The starting design was a helical minibinder of 92 residues, modelled against the strands of large ribosomal subunit protein mL49 from Agaricomycetes. All structures here were computed, and the effect of each swap was inferred from those predictions rather than measured.

Target sequence: MASPTTASIQPLKQLPYLIRRNANSNLPVYTDIRNAGTRHLLNVRNVEGDIDALARDISSSLFPANTSEATKMRIHTIRSRHLVIQGGRWKNEVMDWLQKRGF

Starting binder sequence: SIEELLREWAREVARRLSRRERREFEDIFELFLKNELRDFRRSPSRSEEDFKRMADRIMEDMLGVFKNILGGRGAEERVRELREMWRRLRGQ

The predicted pose of the binder on its target:
């Protein structure tokens, strides 16, 4: 058992947002790479519900508050449908975070 | 072209940002433009009006990004001014 028990088992029924998997049954998390591989954007698409709550939850819990990663991370919500996450090479971390919440 | 006007507009918006904020804004702009152009090319309906609607969508999305970067009270006035700028550029 690699993760802390409470964080990985949280109830997911009552979340104010939903992320539906794409037609290939994958989470809709896409990386765009800029500047010859040195800058990464993550785009989380097809968010339903309260996308600002999703942004706050990722912002507060993807990384511990006093880490370099938490300080660098920027999140934008677009038309209540898309998140764009900037600041690092974090596709796997975001995918894992979403999966742990039942998506 | 309307793409060139949109890029001109985005540069003007970016000039109102710090260097770090400008890079943040510009990276998102290029992502959205790339994605919208790809989707537009794949659409069976590719009229000039559809292209104008695409540009308007990108502009509004990027005003949202600009507002989020700035935060604070003055953002609404600046957003209004930049939307008006787009209308002038587009109406040429």
């Amino acid at each position: 058992m690699a993760s802390p028990t409470t964080a990985s088992i949280q109830p997911l029924k009552q979340l104010p947002y939903l992320i539906r998997r794409n037609a290939n049954s994958n989470l809709p998390v896409y990386t765009d790479i800029r500047n010859a591989g040195t800058r990464h954007l993550l785009n989380v698409r097809n968010v339903e519900g309260d996308i600002d709550a999703l942004a706050r939850d990722i912002s507060s819990s993807l990384f511990p508050a006093n880490t370099s990663e938490a300080t660098k991370m920027r999140i934008h919500t677009i038309r209540s449908r898309h998140l764009v996450i900037q600041g690092g090479r974090w596709k796997n971390e975001v995918m894992d975070w979403l999966q742990k919440r039942g998506f | 072209s309307i793409e060139e006007l949109l890029r001109e507009w985005a540069r003007e918006v970016a000039r109102r940002l710090s260097r770090r904020e400008r890079r943040e804004f510009e990276d998102i702009f290029e992502l959205f433009l790339k994605n919208e152009l790809r989707d537009f090319r794949r659409s069976p309906s590719r009229s000039e009006e559809d292209f104008k609607r695409m540009a308007d969508r990108i502009m509004e999305d990027m005003l949202g990004v600009f507002k989020n970067i700035l935060g604070g009270r003055g953002a609404e006035e600046r957003v209004r001014e930049l939307r008006e700028m787009w209308r002038r550029l587009r109406g040429q």

The binder's second helix lay across a surface rich in arginine. Its Asp27 formed salt bridges with target Arg34 and Arg39, and its Glu24 hydrogen-bonded to target His76. Binder Ile28, Leu31 and Phe32 covered a nonpolar patch around target Leu41, Ile78 and Val84. From the third helix, Asp61 paired with target Arg79, while Asn68 and Ile69 rested against target His76. Each step below began from the baseline, meaning the best design up to that point.

## Step 1: Arg23Val

On a first look, Arg23Val seemed to hurt predicted binding badly, and it was dropped. Binder Arg23, in the second helix, had leaned against target Arg39 despite their shared positive charge. With valine, the binder could not be placed reliably. Removing a like-charge pair might have looked helpful, but the long side chain may have supplied packing that valine could not.

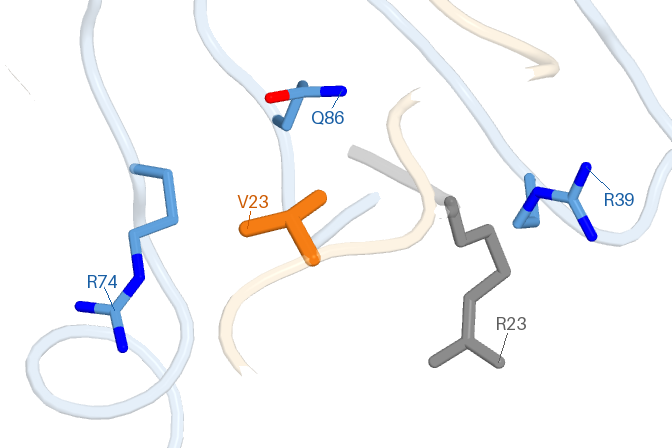
Arg23Val overlaid on the earlier pose, with the old side chain in gray, the new in orange, and target Arg39, Arg74 and Gln86 in blue. Each close-up shows one of several predicted models, with close polar atoms joined by dashes; only those that persist from model to model count as bonds in the text.

## Step 2: Ile28Val

Ile28Val read as a probable gain in computed affinity and became the baseline. Isoleucine had pressed against target His76, Val84 and Gln86, whereas valine, one carbon smaller, only grazed these and their neighbours. Binder Phe32 now reached target His82, and binder Val65 reached target Ile78, suggesting that less bulk let the helices settle more comfortably.

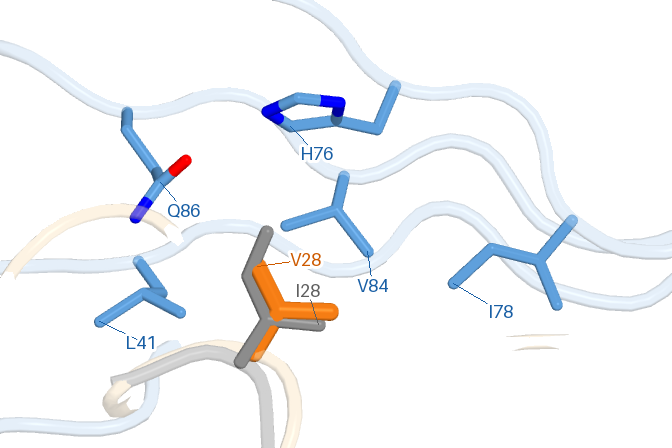
Ile28Val among target Leu41, His76, Ile78, Val84 and Gln86.

## Step 3: Lys34Arg

Set against the baseline, Lys34Arg was indistinguishable in predicted binding, so lysine stayed. Either side chain on the second helix formed a salt bridge with target Asp32 and sat near the like charge of target Arg34. The shape of the positive group apparently mattered little.

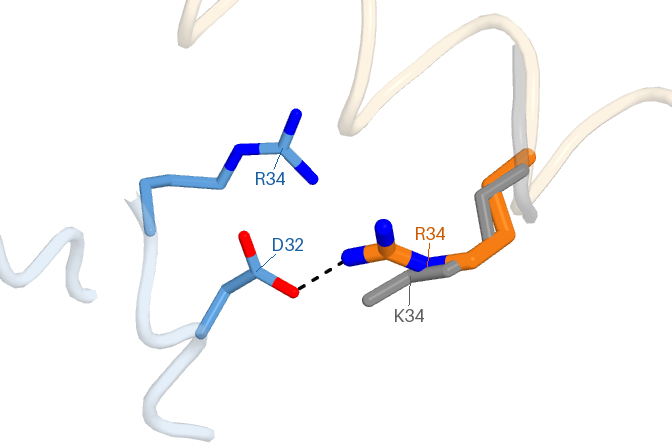
Binder Lys34Arg beside target Asp32 and Arg34.

## Step 4: Glu24Tyr + Asn68Met

Glu24Tyr + Asn68Met probably left modelled binding about as tight as before, and neither was kept. Tyrosine gave up glutamate's salt bridge to target Arg74, but still hydrogen-bonded to target His76 and lay against Val84 and Gln86. Methionine touched His76 without asparagine's hydrogen bonds to that residue and the target Ile75 backbone. Gains and losses may have cancelled.

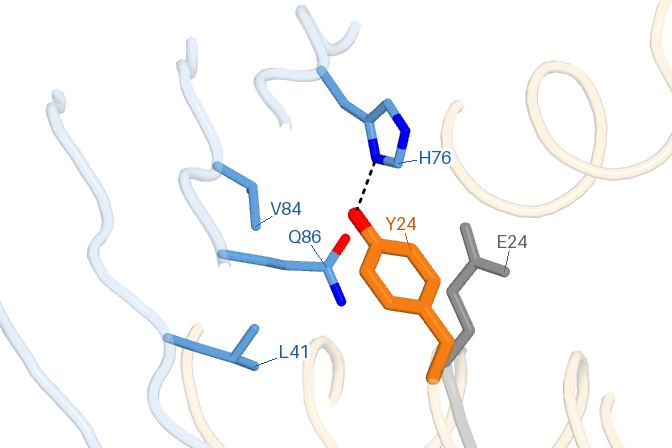
Glu24Tyr near target Leu41, His76, Val84 and Gln86, with the old binder overlaid on the new pose.

## Step 5: Glu24Met + Asp27Glu + Lys34Tyr

Built from the baseline, Glu24Met + Asp27Glu + Lys34Tyr was predicted to be much the weaker binder and was discarded. The original residues had formed salt bridges with target Arg74, Arg39 and Asp32, respectively. No dependable arrangement emerged for the variant. Disturbing several charge pairs along one helix was a plausible cause, though no single swap could be blamed.

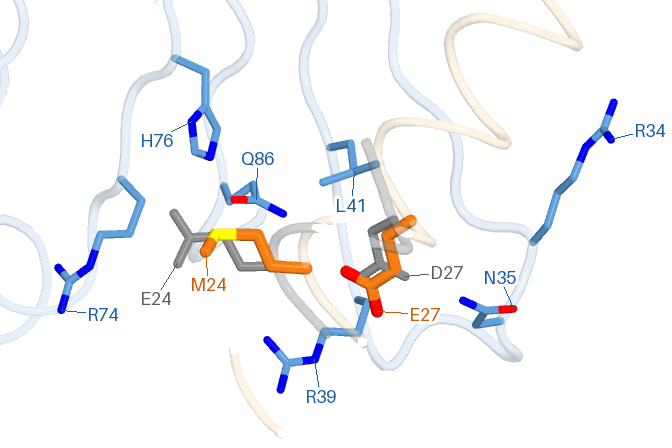
Asp27Glu and Glu24Met with nearby target residues, including Arg39, Arg74, His76 and Gln86.

## Step 6: Asp27Val + Glu30Trp

If Asp27Val + Glu30Trp were made, binding would be expected to suffer severely, so the baseline stood. Binder Asp27 had paired with target Arg39, and binder Glu30 had rested on target Arg34. The variant's position on the target was uncertain. Replacing two acids with nonpolar side chains probably suited this positive edge poorly.

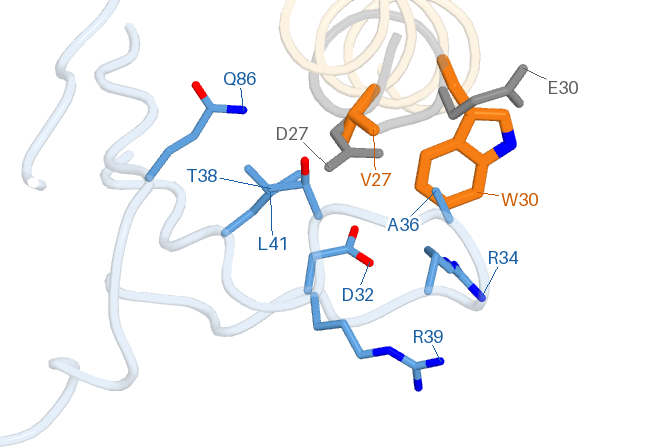
Asp27Val and Glu30Trp with nearby target residues, including Arg34, Arg39 and Leu41.

## Step 7: Asp27Glu

Taken alone, Asp27Glu seemed to hurt predicted binding and was set aside. Glutamate preserved the salt bridge to target Arg39 and added a hydrogen bond to target Gln86, but binder Val65 lost touch with target Ile78. The longer acid may have nudged the helices out of place, so an added bond was no guarantee of a gain.

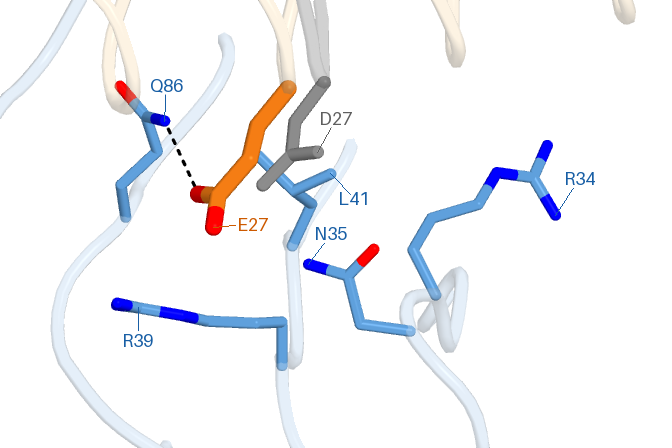
Asp27Glu near target Arg34, Asn35, Arg39, Leu41 and Gln86.

## Step 8: Glu26Leu + Asp50Ala

The reading on Glu26Leu + Asp50Ala was a large loss in computed affinity, and the pair was rejected. Neither Glu26 in the binder's second helix nor Asp50 in its third had touched the target consistently, yet the variant found no convincing placement. The contacts did not explain this, although reduced negative charge might have mattered against so basic a surface.

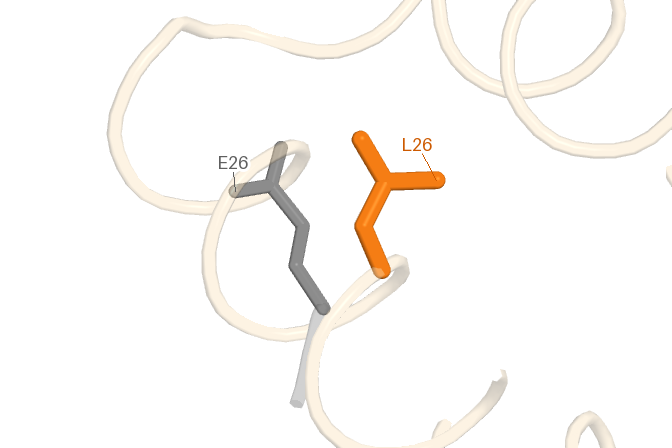
Glu26Leu, with no target residue near enough to draw.

## Step 9: Glu24Val + Arg57Tyr

Compared with the baseline, Glu24Val + Arg57Tyr was far inferior in predicted binding and went no further. Binder Glu24 had engaged target Arg74, His76 and Gln86, while Arg57, on the third helix, only brushed target Arg79. The new complex was too uncertain to interpret. Losing glutamate was the likelier cause, but this step did not separate the swaps.

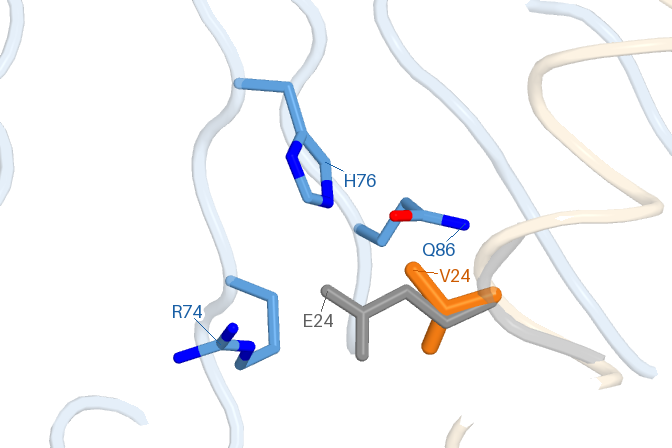
Glu24Val overlaid on the earlier pose, near target Arg74, His76 and Gln86.

## Step 10: Leu31Phe + Phe32Val

Leu31Phe + Phe32Val probably tightened modelled binding, and both entered the baseline. At binder position 31, phenylalanine kept leucine's contacts with target Asp32 and Leu41 and extended to Asn43 and Val84. At position 32, valine held target Ile78 but released His82 and Val84. Binder Glu36 also gained a salt bridge to target Arg81. The redistributed bulk may have fitted the strands better, though neither swap could take sole credit.

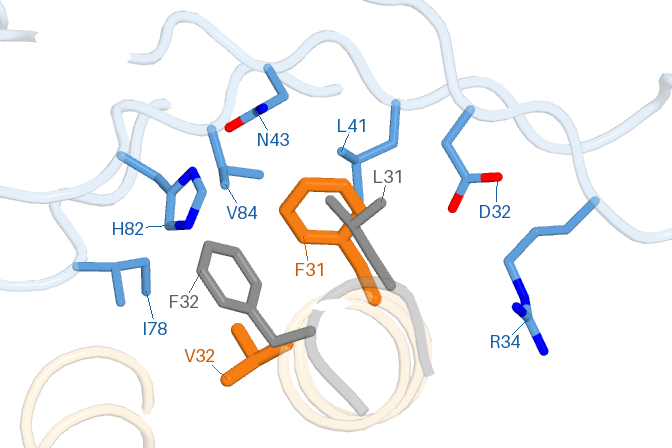
Leu31Phe and Phe32Val facing target residues that include Leu41, Asn43, Ile78, His82 and Val84.

## Step 11: Glu24Lys + Phe31Gln + Glu36Asp

Made from the new baseline, Glu24Lys + Phe31Gln + Glu36Asp was a far weaker binder in the prediction and was abandoned. It had no trustworthy docking position. Lysine put positive charge where glutamate had paired with target Arg74, glutamine put a polar group over target Leu41 and Val84, and aspartate shortened the acid that had reached target Arg81. Any of these could have contributed.

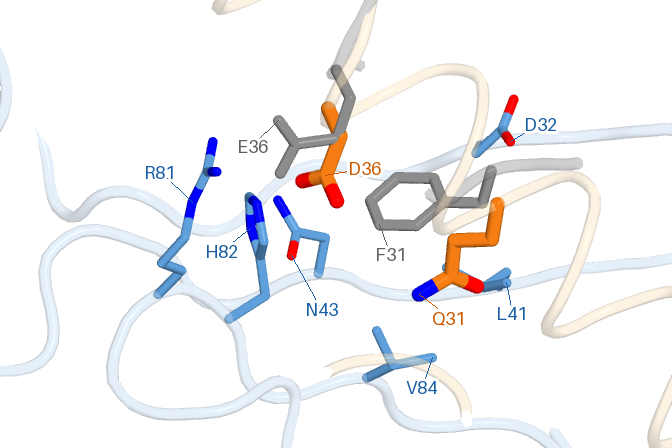
Phe31Gln and Glu36Asp overlaid on the earlier pose, near target Asp32, Leu41, Asn43, Arg81, His82 and Val84.

## Step 12: Glu36Asp

Were Glu36Asp made alone, binding would be expected to remain essentially untouched, and the baseline kept glutamate. The shorter acid formed its salt bridge with target Arg79 instead of Arg81. With neighbouring arginines available, this part of the target seemed to accommodate either length.

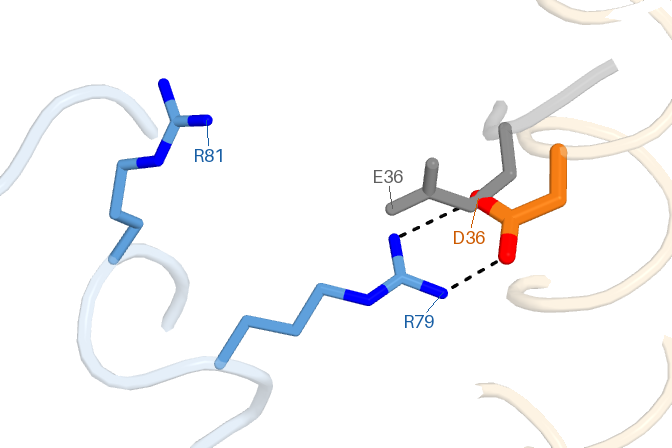
Glu36Asp beside target Arg79 and Arg81.

## Step 13: Glu24Val

On its own, Glu24Val seemed to damage predicted binding greatly and was not retained. Valine still touched target Arg74, and the backbone hydrogen bond with target Gln86 survived. Gone were the salt bridge to Arg74 and the hydrogen bond to target His76, against which binder Asn68 also stopped packing. Nonpolar contact apparently could not replace those polar interactions.

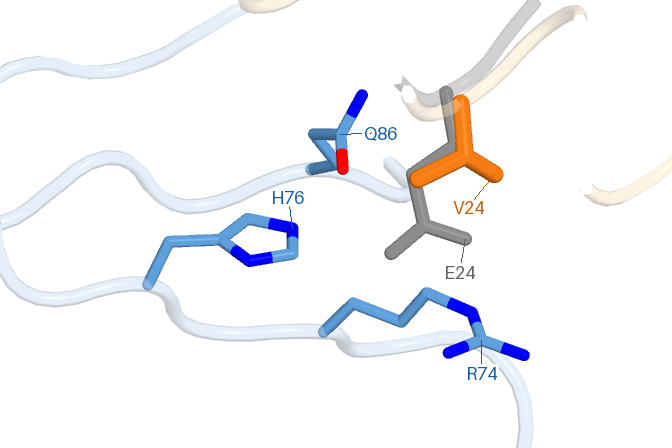
Glu24Val facing target Arg74, His76 and Gln86.

## Step 14: Glu36Trp + Ile69Glu

Glu36Trp + Ile69Glu read as a steep loss in computed affinity, leaving the baseline unchanged. Tryptophan removed the acid paired with target Arg81, and glutamate introduced charge where the third helix had packed against target His76. The binder could no longer be positioned with any certainty, and either swap might have been responsible.

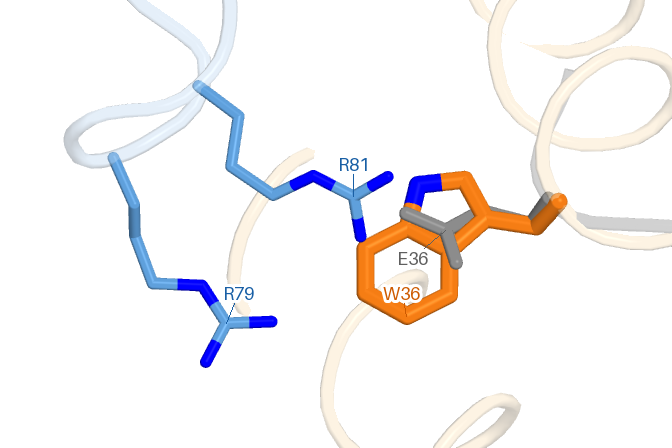
Glu36Trp overlaid on the earlier pose, near target Arg79 and Arg81.

## Step 15: Glu30Lys

Weighed against the baseline, Glu30Lys was about equal in predicted binding and was not adopted. Binder Glu30 had lain against target Arg34 without a salt bridge, and lysine merely skimmed it. The charge reversal was probably tolerated because it broke no close ion pair.

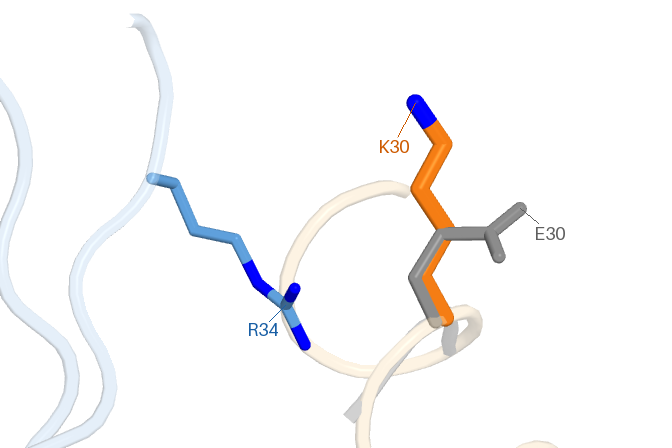
Glu30Lys next to target Arg34.

## Step 16: Glu24Ile

Glu24Ile probably left modelled binding much looser, so glutamate remained. Like valine, isoleucine kept contact with target Arg74 and the backbone bond with Gln86, while losing the salt bridge and the hydrogen bond to target His76. Extra nonpolar bulk appeared to offer no compensation.

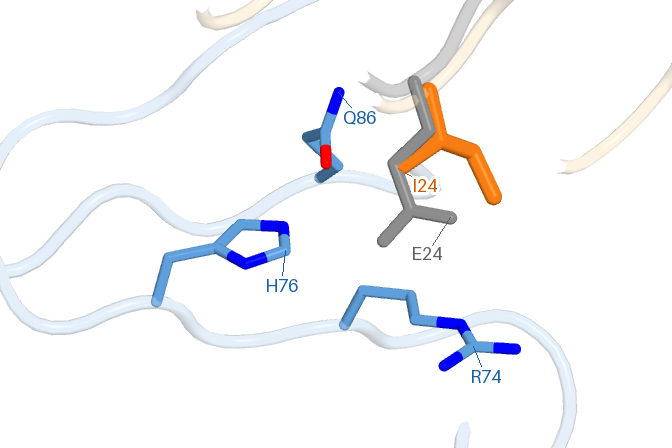
Glu24Ile facing target Arg74, His76 and Gln86.

## Step 17: Phe31Leu + Glu36Asp + Glu84Arg

Derived from the baseline, Phe31Leu + Glu36Asp + Glu84Arg was predicted to be the stronger binder, and all three swaps were carried forward. Leucine reached the same target residues as phenylalanine, and aspartate paired with target Arg79 in place of Arg81. Binder position 84, on the fourth helix, made no lasting contact before or after.

Elsewhere, binder Asp27 regained its packing against target Leu41, and binder Asn35 hydrogen-bonded to target Asn43, perhaps reflecting a better-seated second helix. Glu36Asp had been neutral alone and the others were never isolated, so the gain belonged to the combination.

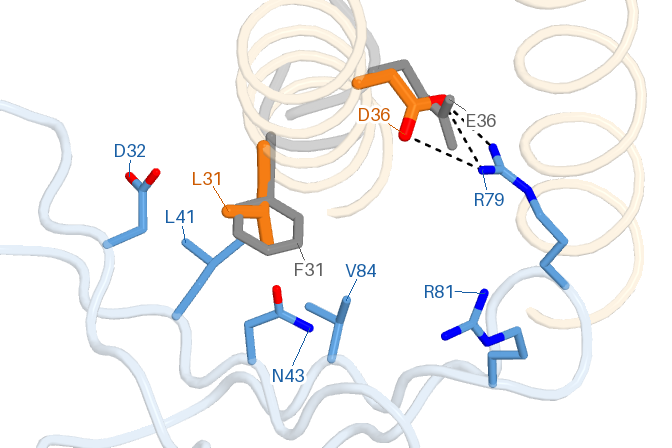
Phe31Leu and Glu36Asp near target Asp32, Leu41, Asn43, Arg79, Arg81 and Val84.

## Step 18: Glu24Arg + Ile58Gln

If Glu24Arg + Ile58Gln were introduced, binding would be expected to be heavily compromised, and neither was kept. Arginine placed a like charge beside target Arg74 and lost the hydrogen bond to target His76. On the third helix, glutamine gave up isoleucine's faint contact with target Arg79. The earlier single swaps pointed toward position 24, without excluding a cost at 58.

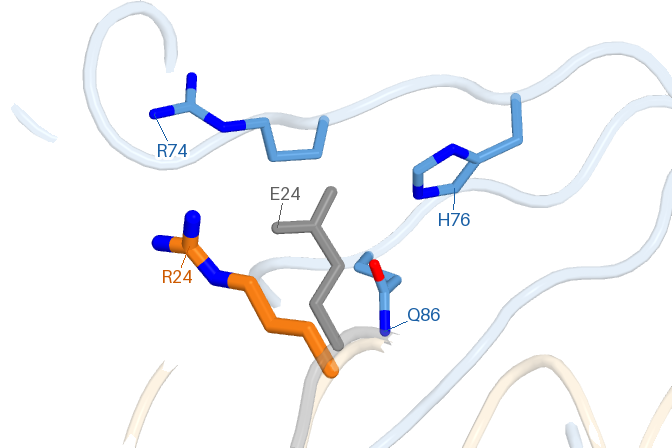
Glu24Arg facing target Arg74, His76 and Gln86.

## Step 19: Arg57Glu

At a glance, Arg57Glu seemed neutral for predicted binding, and arginine stayed. Binder Arg57 had packed against target Arg79 despite their like charges. Glutamate made only light contact and no salt bridge, although binder Asp61 gained a hydrogen bond to the Arg79 backbone. Relief from repulsion may have been offset by lost packing.

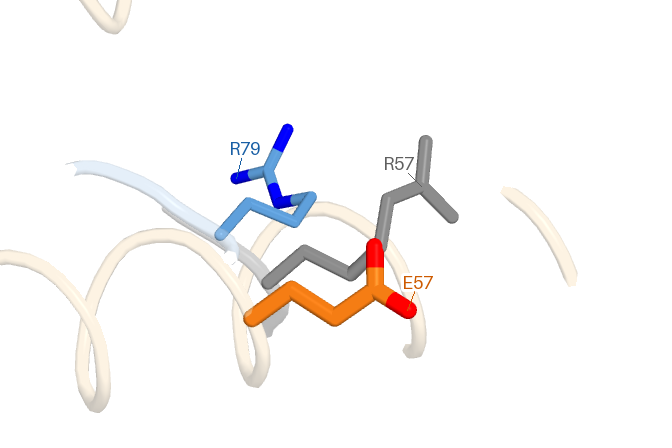
Arg57Glu next to target Arg79.

## The best design and what the target favored

The best design came from step 17 and was predicted to bind far better than the start. It carried Ile28Val + Phe32Val + Glu36Asp + Glu84Arg, with position 31 back at leucine.

Final binder sequence: SIEELLREWAREVARRLSRRERREFEDVFELVLKNDLRDFRRSPSRSEEDFKRMADRIMEDMLGVFKNILGGRGAEERVRELRRMWRRLRGQ

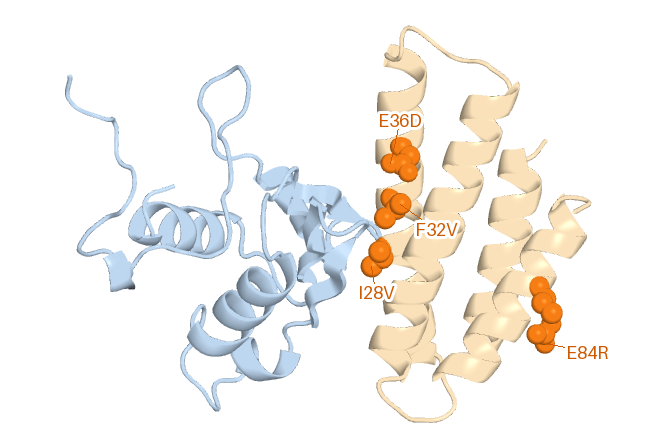
The whole final complex, with the target in pale blue, the binder in pale orange, and side chains that differ from the start as orange spheres.

The predictions favored a second helix with modest nonpolar side chains at its centre. Binder Val28, Leu31 and Val32 covered target Leu41, Ile78 and Val84. Valine was preferred to isoleucine at 28, while both leucine and phenylalanine fitted at 31.

Around that patch, they favored complementary charges: binder Glu24 facing target Arg74, the short Asp27 facing target Arg39, either acid at 36 near target Arg79 and Arg81, and lysine or arginine at 34 facing target Asp32. Position 24 seemed especially to need a hydrogen bond to target His76, since tyrosine, the only replacement tolerated, kept that bond, albeit in a paired swap. The third helix completed the interface, with Asp61 at target Arg79 and Val65, Asn68 and Ile69 around target His76.

The predictions argued against valine or isoleucine at binder position 24, a longer acid at 27, and valine in place of Arg23. Less directly, combined swaps warned against positive charge at 24, polar replacements at 31 or 69, and removing several acids at once, even outside the contact surface.